User: The target is Replication factor A protein 3 from Agaricomycetidae.

Target sequence: MVEISSPRVNSARLAAFVGRTVRVPCKVLKFQGSSAIVEACDGGNIEVRLSPSNELTATYVEIIGQVLGDATIKFLGAVSLDSDKELDMKLVNDVVELTFDPRFKKMFPQ

Starting antibody Fv, numbered sequentially along each chain: VH: QVQLQQSGAELVKPGASVKLSCKASGYTFTKYDIQWVKQRPGQGLEWIGEIFPGSGVTNYNQKFKGKATLTVDTSSSTAYMQLSSLTSEDSAVYYCANDQYNNSYWGQGTTLTVSS VL: DVVMTQTPLSLPVSLGDQASISCRSSQSTDNPVFNVSVHWYLQKPGQSPKLLIYKISNRASGVPDRFSGSGSGTDFTLKISRVEAEDLGVYFCSQTFGLSVTFGGGTKLEIK

This is the structural model for those sequences.
């Protein structure tokens, strides 16, 4: 069962979540065979391994996936973040980092 | 050519443990998951779980948690499944499989017989 | 837990006939967020299973075009347009959902 409240992370935090399901806001950069390469909201590149049945169609997405390594995720699902305007990924990253701030721990259980 | 070569048949007593192996060749071992599947005579296929060799991340069917333990040795490109506290219900053919983009590669199966 | 129900359990055919095998899932593939996939396998006597169809309708590498898959929601079908002797065996569907895989009970394709 995939958990609805999976933590939202950027690329720098992946290594702490190996084996866990996470949500990663990112921009799709390109596809390489069965993988996609995406840029997380903190600027780091992540390999998103696609199953034979998966494709990413939006430019800005929130990837839901199982962390396989410090720069690799197994794709489980995605939510489009596309809009008429380019997403402000620095602002998105600031929000992600806020959820790990100890002062807000009760608000964002990890 | 992608190949998965499984270890030979095993005859074991109830209560024991056994470790089955699956040696991969013909592809980059750490790029794809190894999955394990059980097939009892006259029954269908049951998914046991999977392991990602690059990091050792595992996912198990809840039914097999505590029964099966999946590991890998990346230096020999070999995946292992240990089955513990064996009973007659564990007698089956066990397959390892490697799913790639548009195909799937299966080992030849290992027959496990648990007999007193 | 996802349940995959295959019908029929046994499908006797003559060579050259069209065959149709059904698989029904307790979990819909119509999920707007998560990837839910259905696949088909053939296990010939004495052999390991082999992938025929992935993601409902895509033929695996080397699979003849007489095999086709279709379906949506909870109902999925594998069709063989003209059965050949090499097609005999047991067919399984499977569904992936989240981190879990479930197989159907199987359909034995056999000569009348």
């Amino acid at each position: 069962m995939v958990e609805i409240s999976s933590p939202r992370v950027n690329s720098a935090r992946l290594a702490a979540f190996v084996g866990r399901t996470v949500r990663v806001p990112c921009k799709v950069l390109k596809f390489q065979g069965s993988s996609a390469i995406v840029e997380a909201c903190d600027g780091g590149n992540i390999e998103v391994r696609l199953s034979p049945s998966n494709e990413l169609t939006a430019t800005y997405v929130e990837i839901i996936g199982q962390v396989l390594g410090d720069a690799t995720i197994k794709f489980l699902g995605a939510v489009s973040l596309d809009s008429d305007k380019e997403l402000d990924m620095k602002l998105v990253n600031d929000v992600v980092e806020l959820t790990f701030d100890p002062r807000f721990k009760k608000m964002f259980p990890q | 050519q992608v190949q998965l070569q499984q270890s030979g048949a095993e005859l074991v007593k109830p209560g024991a443990s056994v470790k089955l192996s699956c040696k991969a060749s013909g592809y980059t071992f750490t790029k794809y998951d190894i999955q394990w599947v059980k097939q009892r005579p006259g029954q269908g296929l049951e998914w046991i779980g999977e392991i990602f060799p690059g990091s050792g991340v595992t996912n198990y069917n809840q039914k097999f948690k505590g029964k099966a333990t999946l590991t890998v040795d990346t230096s020999s490109s070999t995946a292992y499944m240990q089955l513990s506290s064996l009973t007659s219900e564990d007698s089956a053919v066990y397959y390892c499989a490697n799913d790639q983009y548009n195909n799937s590669y299966w080992g030849q199966g290992t027959t496990l017989t648990v007999s007193s | 837990d996802v349940v995959m129900t295959q019908t029929p359990l046994s499908l006797p055919v003559s060579l050259g006939d069209q065959a149709s095998i059904s698989c029904r899932s307790s979990q819909s593939t119509d999920n707007p967020v998560f990837n839910v996939s259905v696949h088909w396998y053939l296990q010939k006597p004495g052999q390991s299973p082999k992938l025929l169809i992935y993601k409902i309708s895509n033929r695996a590498s080397g699979v003849p075009d007489r095999f086709s898959g279709s379906g949506s929601g909870t109902d999925f079908t594998l069709k063989i347009s003209r059965v050949e002797a090499e097609d005999l065996g047991v067919y399984f569907c499977s569904q992936t959902f989240g981190l879990s895989v479930t197989f159907g009970g199987g359909t034995k394709l056999e000569i009348k």

The structures, and whether each swap strengthens, weakens or preserves binding, come from computation rather than measurement.

Does the heavy E50→P mutant gain or lose affinity for the target?

Advisor: It is predicted to lose a great deal. Heavy E50, in CDR-H2, forms a salt bridge with target K74, and with proline no reliable bound pose emerges. Proline removes the charge and constrains the backbone, and either could be responsible. The starting design remains the baseline.

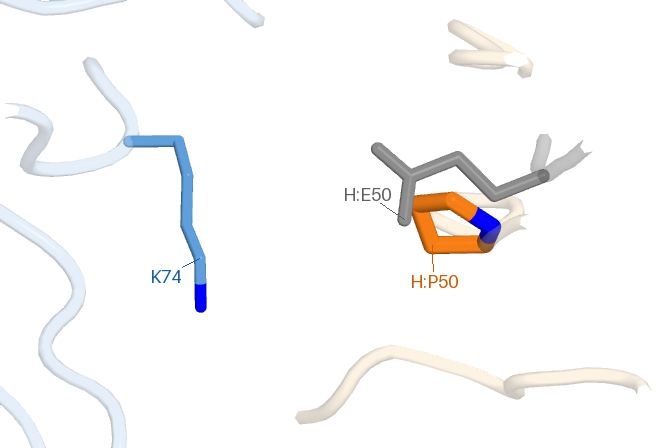
Heavy E50→P beside target K74, with the old side chain gray, the new one orange and target residues blue. Each close-up shows one of several predicted models, with close polar atoms joined by dashes; the discussion ignores those that don't recur across predictions.

User: How does heavy D33→F alter recognition of the target?

Advisor: Predicted recognition improves. The aspartate in CDR-H1 has no stable contact, whereas phenylalanine rests against target L68 and K74. Its ring probably suits the nonpolar surface offered by leucine and the hydrocarbon stem of lysine. This mutant becomes the baseline.

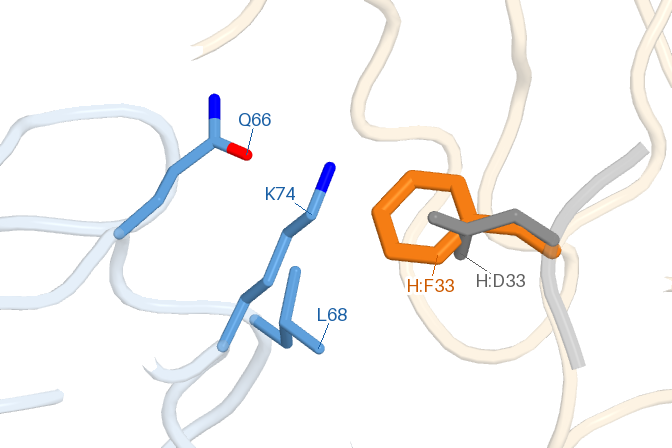
Heavy D33→F with target Q66, L68 and K74.

User: Does light V33→Q hurt or help binding?

Advisor: Neither, by prediction. This CDR-L1 valine lies against target V79 and makes a backbone hydrogen bond with target A78. Glutamine gives up both and touches target I64, while light F34 shifts from target V2 to L76. The exchanges seem to cancel, and valine stays.

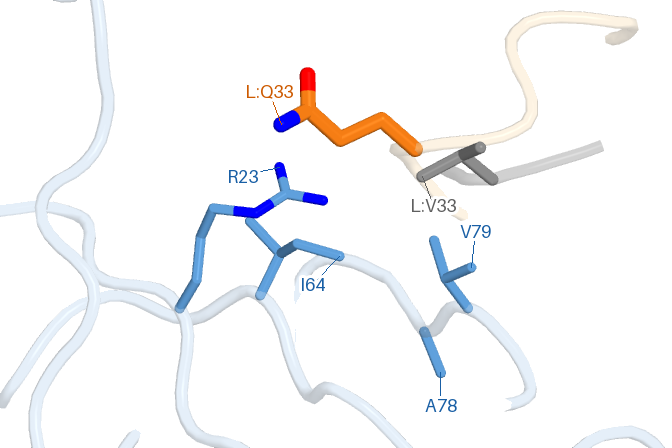
Light V33→Q with target R23, I64, A78 and V79.

User: If the baseline acquires heavy F33→L, which way would binding move?

Advisor: Sharply downward, the predictions say. Leucine still reaches target K74 but loses L68, suggesting that it cannot span both as the ring does. A new backbone hydrogen bond from heavy Y101 to target S34 and contact between light H39 and target S53 do not compensate. Phenylalanine stays.

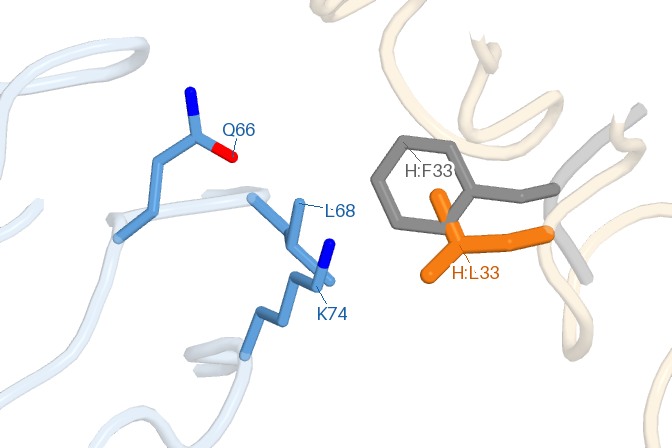
Heavy F33→L with target Q66, L68 and K74.

User: Would light F97→A bind better or worse than the baseline?

Advisor: It is expected to bind about the same. The CDR-L3 ring touches target M1, which alanine does not, and light F34 also loses target V2. These contacts at the target's N-terminus appear to be worth little. The baseline stands.

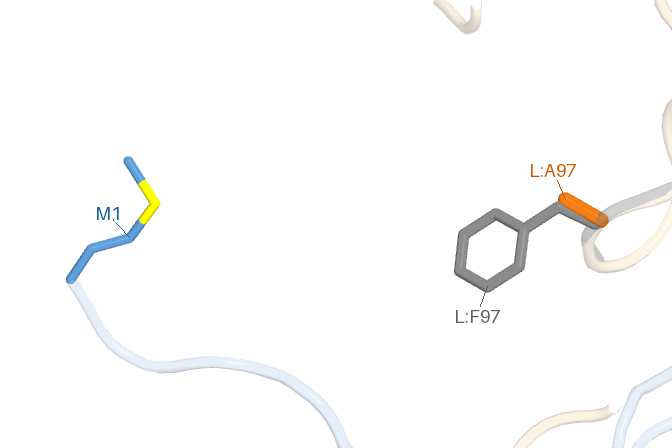
Light F97→A with target M1.

User: Does heavy V57→W gain or lose affinity?

Advisor: It loses heavily in computed affinity. The CDR-H2 valine fits against target G19 and L68, and tryptophan leaves no dependable pose. A small side chain close to a glycine may have no room to grow, so crowding is plausible. Valine stays.

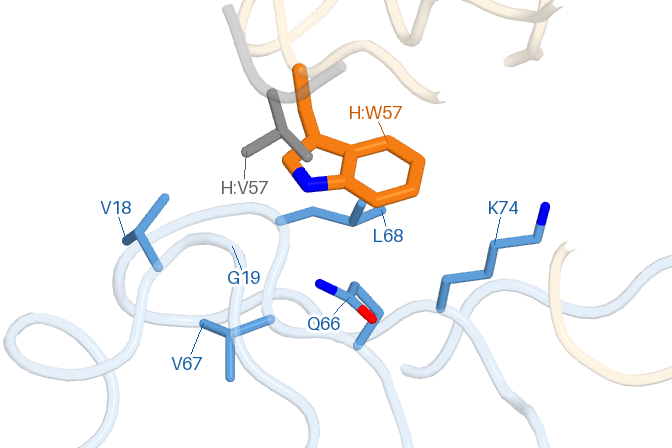
Heavy V57→W with target V18, G19, Q66, V67, L68 and K74.

User: What does heavy Y32→V do to recognition?

Advisor: Modelled recognition is essentially unchanged. This CDR-H1 tyrosine only grazes target R49, and valine makes no lasting contact, so there is probably little to lose. The swap is not kept.

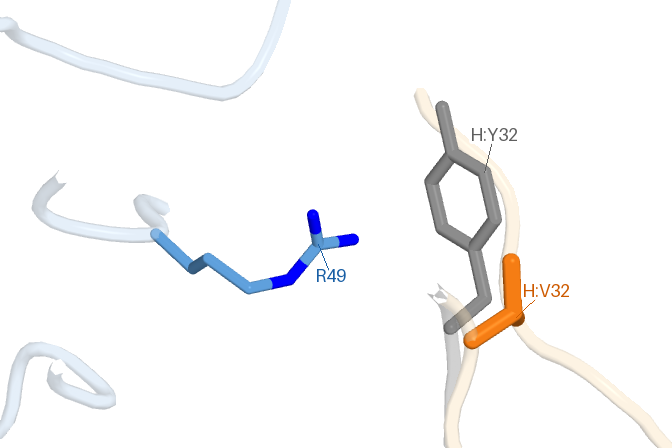
Heavy Y32→V with target R49.

User: Is light F97→W a help or a hindrance?

Advisor: It is predicted to be neither. Tryptophan loses the contact with target M1 and finds no steady replacement despite its larger surface. The baseline is unchanged.

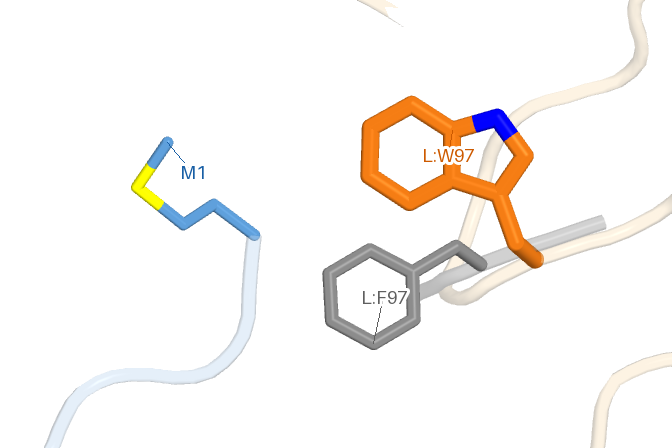
Light F97→W with target M1.

User: And where would binding go with light F97→Y?

Advisor: It is expected to stay flat. Tyrosine also lets go of target M1, and its hydroxyl gains no regular partner. With alanine, tryptophan and tyrosine all tolerated, this position seems to contribute little. Phenylalanine stays.

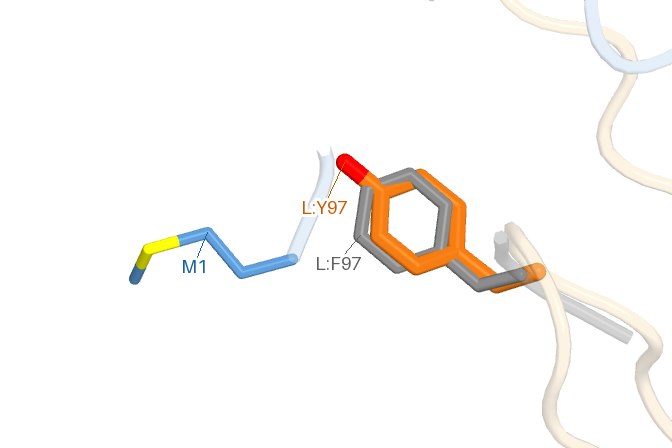
Light F97→Y with target M1.

User: Would heavy S55→N bind better or worse than the baseline?

Advisor: Far worse, as predicted. The CDR-H2 serine hydrogen-bonds to the backbone of target L68, and with asparagine the complex has no convincing pose. Asparagine can also form hydrogen bonds, but a backbone partner has little freedom to move, so the extra length may spoil the geometry. Serine stays.

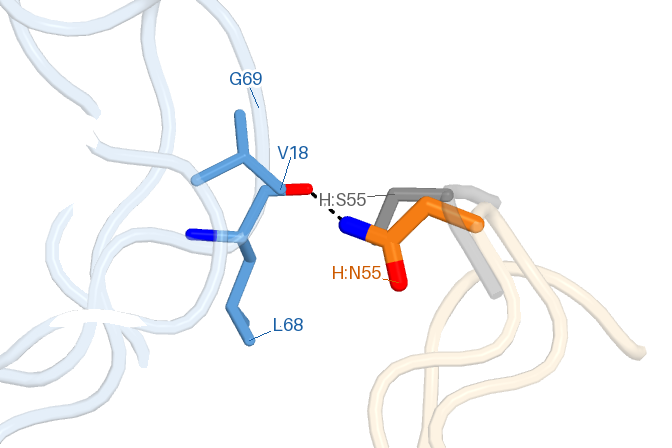
Heavy S55→N with target V18, L68 and G69.

User: Does affinity rise or fall with heavy F52→I?

Advisor: Predicted affinity falls steeply. The CDR-H2 phenylalanine lies against target R49 and L68, while isoleucine retains only L68. A flat ring probably fills this space better than a shorter, branched side chain. The swap is dropped.

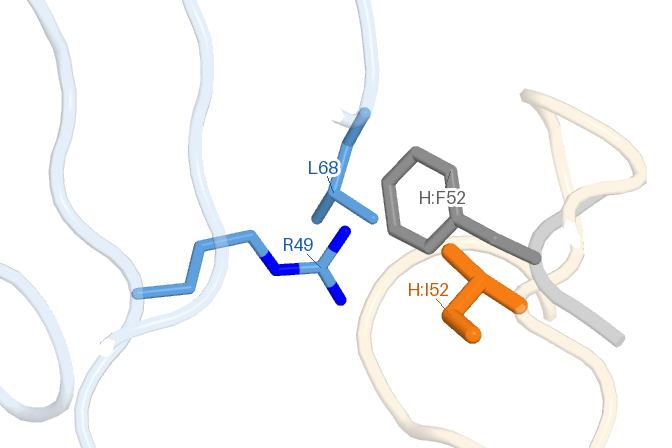
Heavy F52→I with target R49 and L68.

User: How does light V33→E change recognition?

Advisor: It improves in the model. Glutamate keeps valine's contact with target V79 and backbone bond with A78, then adds packing on I64 and a salt bridge with R23. Light F34 moves from target V2 to L76, and light K55 meets target E55. Glutamine is similar in size yet brings no gain, which points to the charge, perhaps helped by the preserved backbone bond. This is the new baseline.

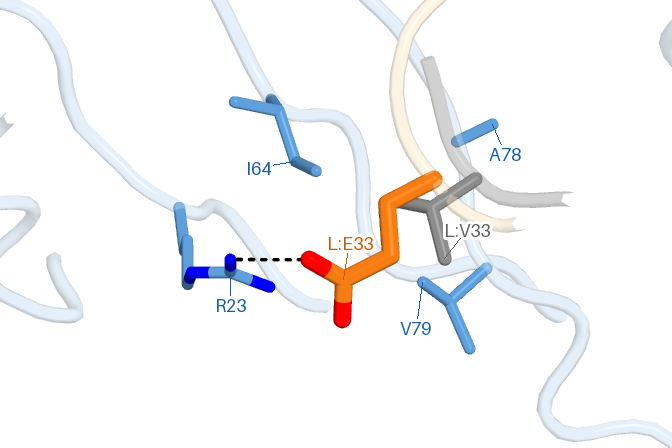
Light V33→E with target R23, I64, A78 and V79.

User: Does heavy F33→Y help or hurt?

Advisor: It is predicted to hurt badly. Tyrosine keeps target L68 and K74 and even adds a hydrogen bond to Q66. However, heavy F52 loses target R49, heavy V57 loses target L68, and light K55 loses target E55. Accommodating the hydroxyl may displace the neighbouring residues at a cost the new bond cannot repay. Phenylalanine stays.

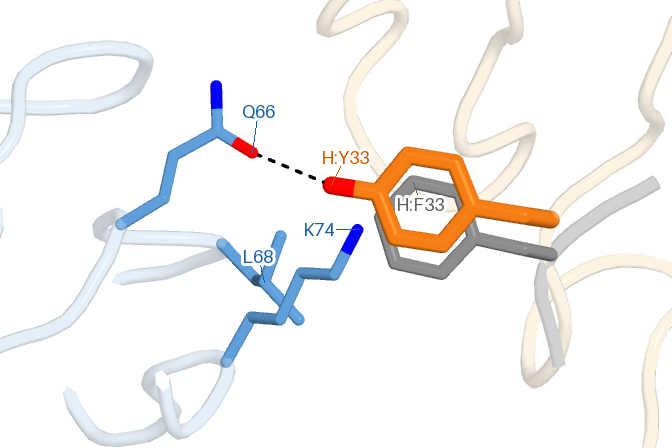
Heavy F33→Y with target Q66, L68 and K74.

User: Suppose the baseline takes heavy F33→S together with light E33→R, G98→Q and L99→I. Which way would binding move?

Advisor: Far downward in the prediction, with no trustworthy pose. Serine removes the ring from target L68 and K74, and arginine puts a positive charge where glutamate pairs with target R23. In CDR-L3, glutamine enlarges a glycine that brushes target L76, and isoleucine reshapes the leucine lying on target Q66 and L76. No single swap can be blamed, and none is kept.

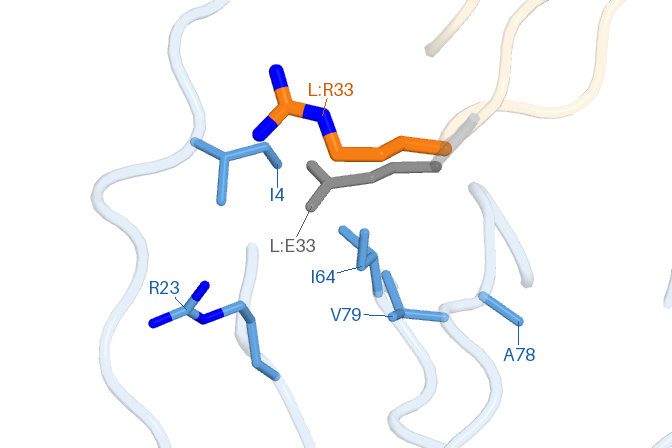
Light E33→R with target I4, R23, I64, A78 and V79.

User: Would light L99→F bind better or worse than the baseline?

Advisor: Much worse, according to the computation. Phenylalanine touches target Q66 and L76 just as leucine does, and only the contact between light K55 and target E55 disappears. The ring may fit poorly, but the contacts do not explain so large a drop. Leucine stays.

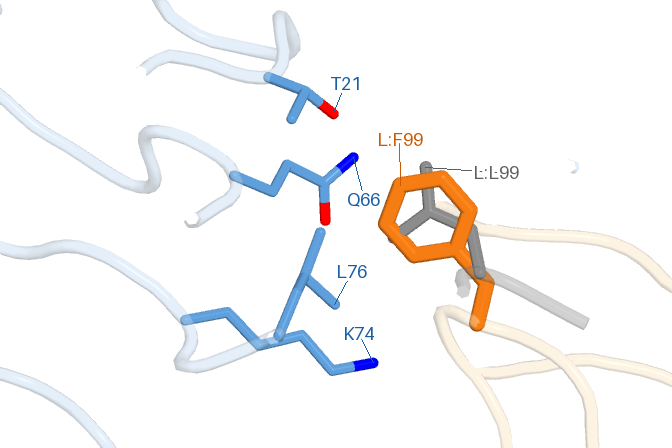
Light L99→F with target T21, Q66, K74 and L76.

User: Does heavy N102→D gain or lose affinity?

Advisor: Neither; predicted affinity is about the same. Neither side chain at this CDR-H3 position holds a contact with the target, so the added charge apparently has nothing to act on. The baseline stands.

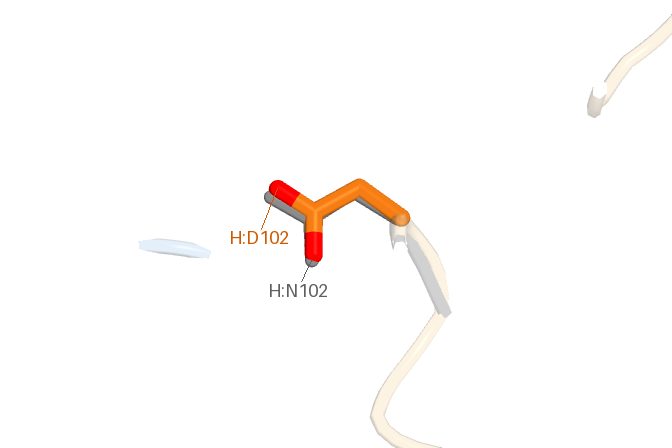
Heavy N102→D, with no target residue near enough to be drawn.

User: How do heavy K31→N, F52→Y and Y101→G, together with light N35→F, alter recognition?

Advisor: Predicted recognition improves, and this mutant becomes the baseline. In CDR-L1, light N35 touches target F75 and makes a backbone hydrogen bond with L76. Phenylalanine keeps both and spreads across target P52, E55, G77 and A78, a largely nonpolar patch that should suit a ring.

Heavy N31 preserves lysine's backbone bond to target R49. Heavy Y52 holds target L68 but loses R49, so losing that contact may not be the whole problem with isoleucine. In CDR-H3, heavy G101 gives up tyrosine's packing on target S34 and P52, only skimming S34 and L50. Meanwhile, heavy Q100 gains a backbone hydrogen bond to target S34, heavy V57 reaches target Q66, and light K55 loses its packing and salt bridge with target E55.

The broader contact of light F35 is a plausible source of the gain, but the swaps arrive together and none can be credited alone.

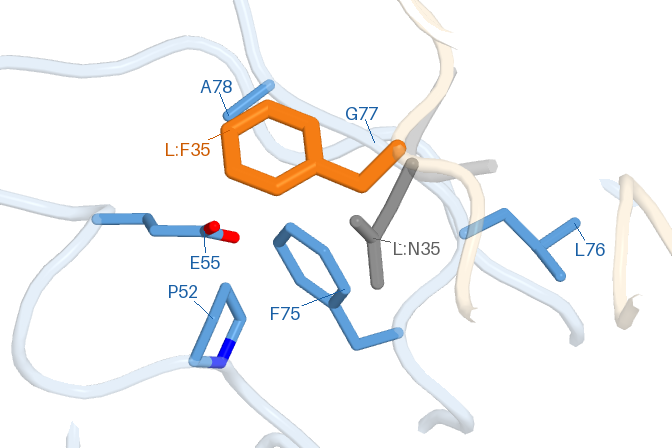
Light N35→F with target P52, E55, F75, L76, G77 and A78.

User: Which design is best overall?

Advisor: That last mutant, which carries heavy K31→N, D33→F, F52→Y and Y101→G with light V33→E and N35→F. It is predicted to bind far better than the starting design, and its interface is modelled with confidence.

Its sequence is: VH: QVQLQQSGAELVKPGASVKLSCKASGYTFTNYFIQWVKQRPGQGLEWIGEIYPGSGVTNYNQKFKGKATLTVDTSSSTAYMQLSSLTSEDSAVYYCANDQGNNSYWGQGTTLTVSS VL: DVVMTQTPLSLPVSLGDQASISCRSSQSTDNPEFFVSVHWYLQKPGQSPKLLIYKISNRASGVPDRFSGSGSGTDFTLKISRVEAEDLGVYFCSQTFGLSVTFGGGTKLEIK

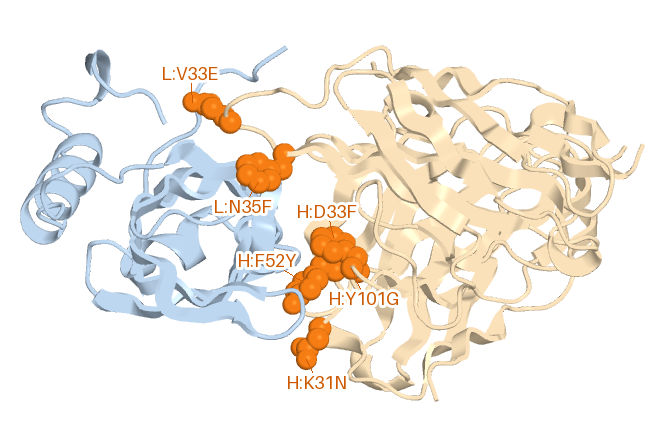
The final complex, with the target pale blue, the binder pale orange and side chains that differ from the start shown as orange spheres.

User: What does this target want from a binder?

Advisor: The predictions favor a close fit around target Q66, L68 and K74. That means phenylalanine at heavy 33, an aromatic ring at heavy 52, a short hydrogen-bonding serine at heavy 55 and a compact valine at heavy 57. Heavy E50 pairs with target K74, heavy N59 hydrogen-bonds to target Q66, and light L99 covers target Q66 and L76.

In CDR-L1 they favor glutamate at light 33, facing target R23, with backbone bonds from this loop to target L76 and A78. Phenylalanine at light 35 appears to suit the patch around target P52 and F75, though it is seen only in combination. Light 97, heavy 32 and heavy 102 tolerate the swaps tried but offer no gain.

The predictions argue against proline at heavy 50, leucine or tyrosine at heavy 33, isoleucine at heavy 52, and the bulkier asparagine at heavy 55, tryptophan at heavy 57 and phenylalanine at light 99.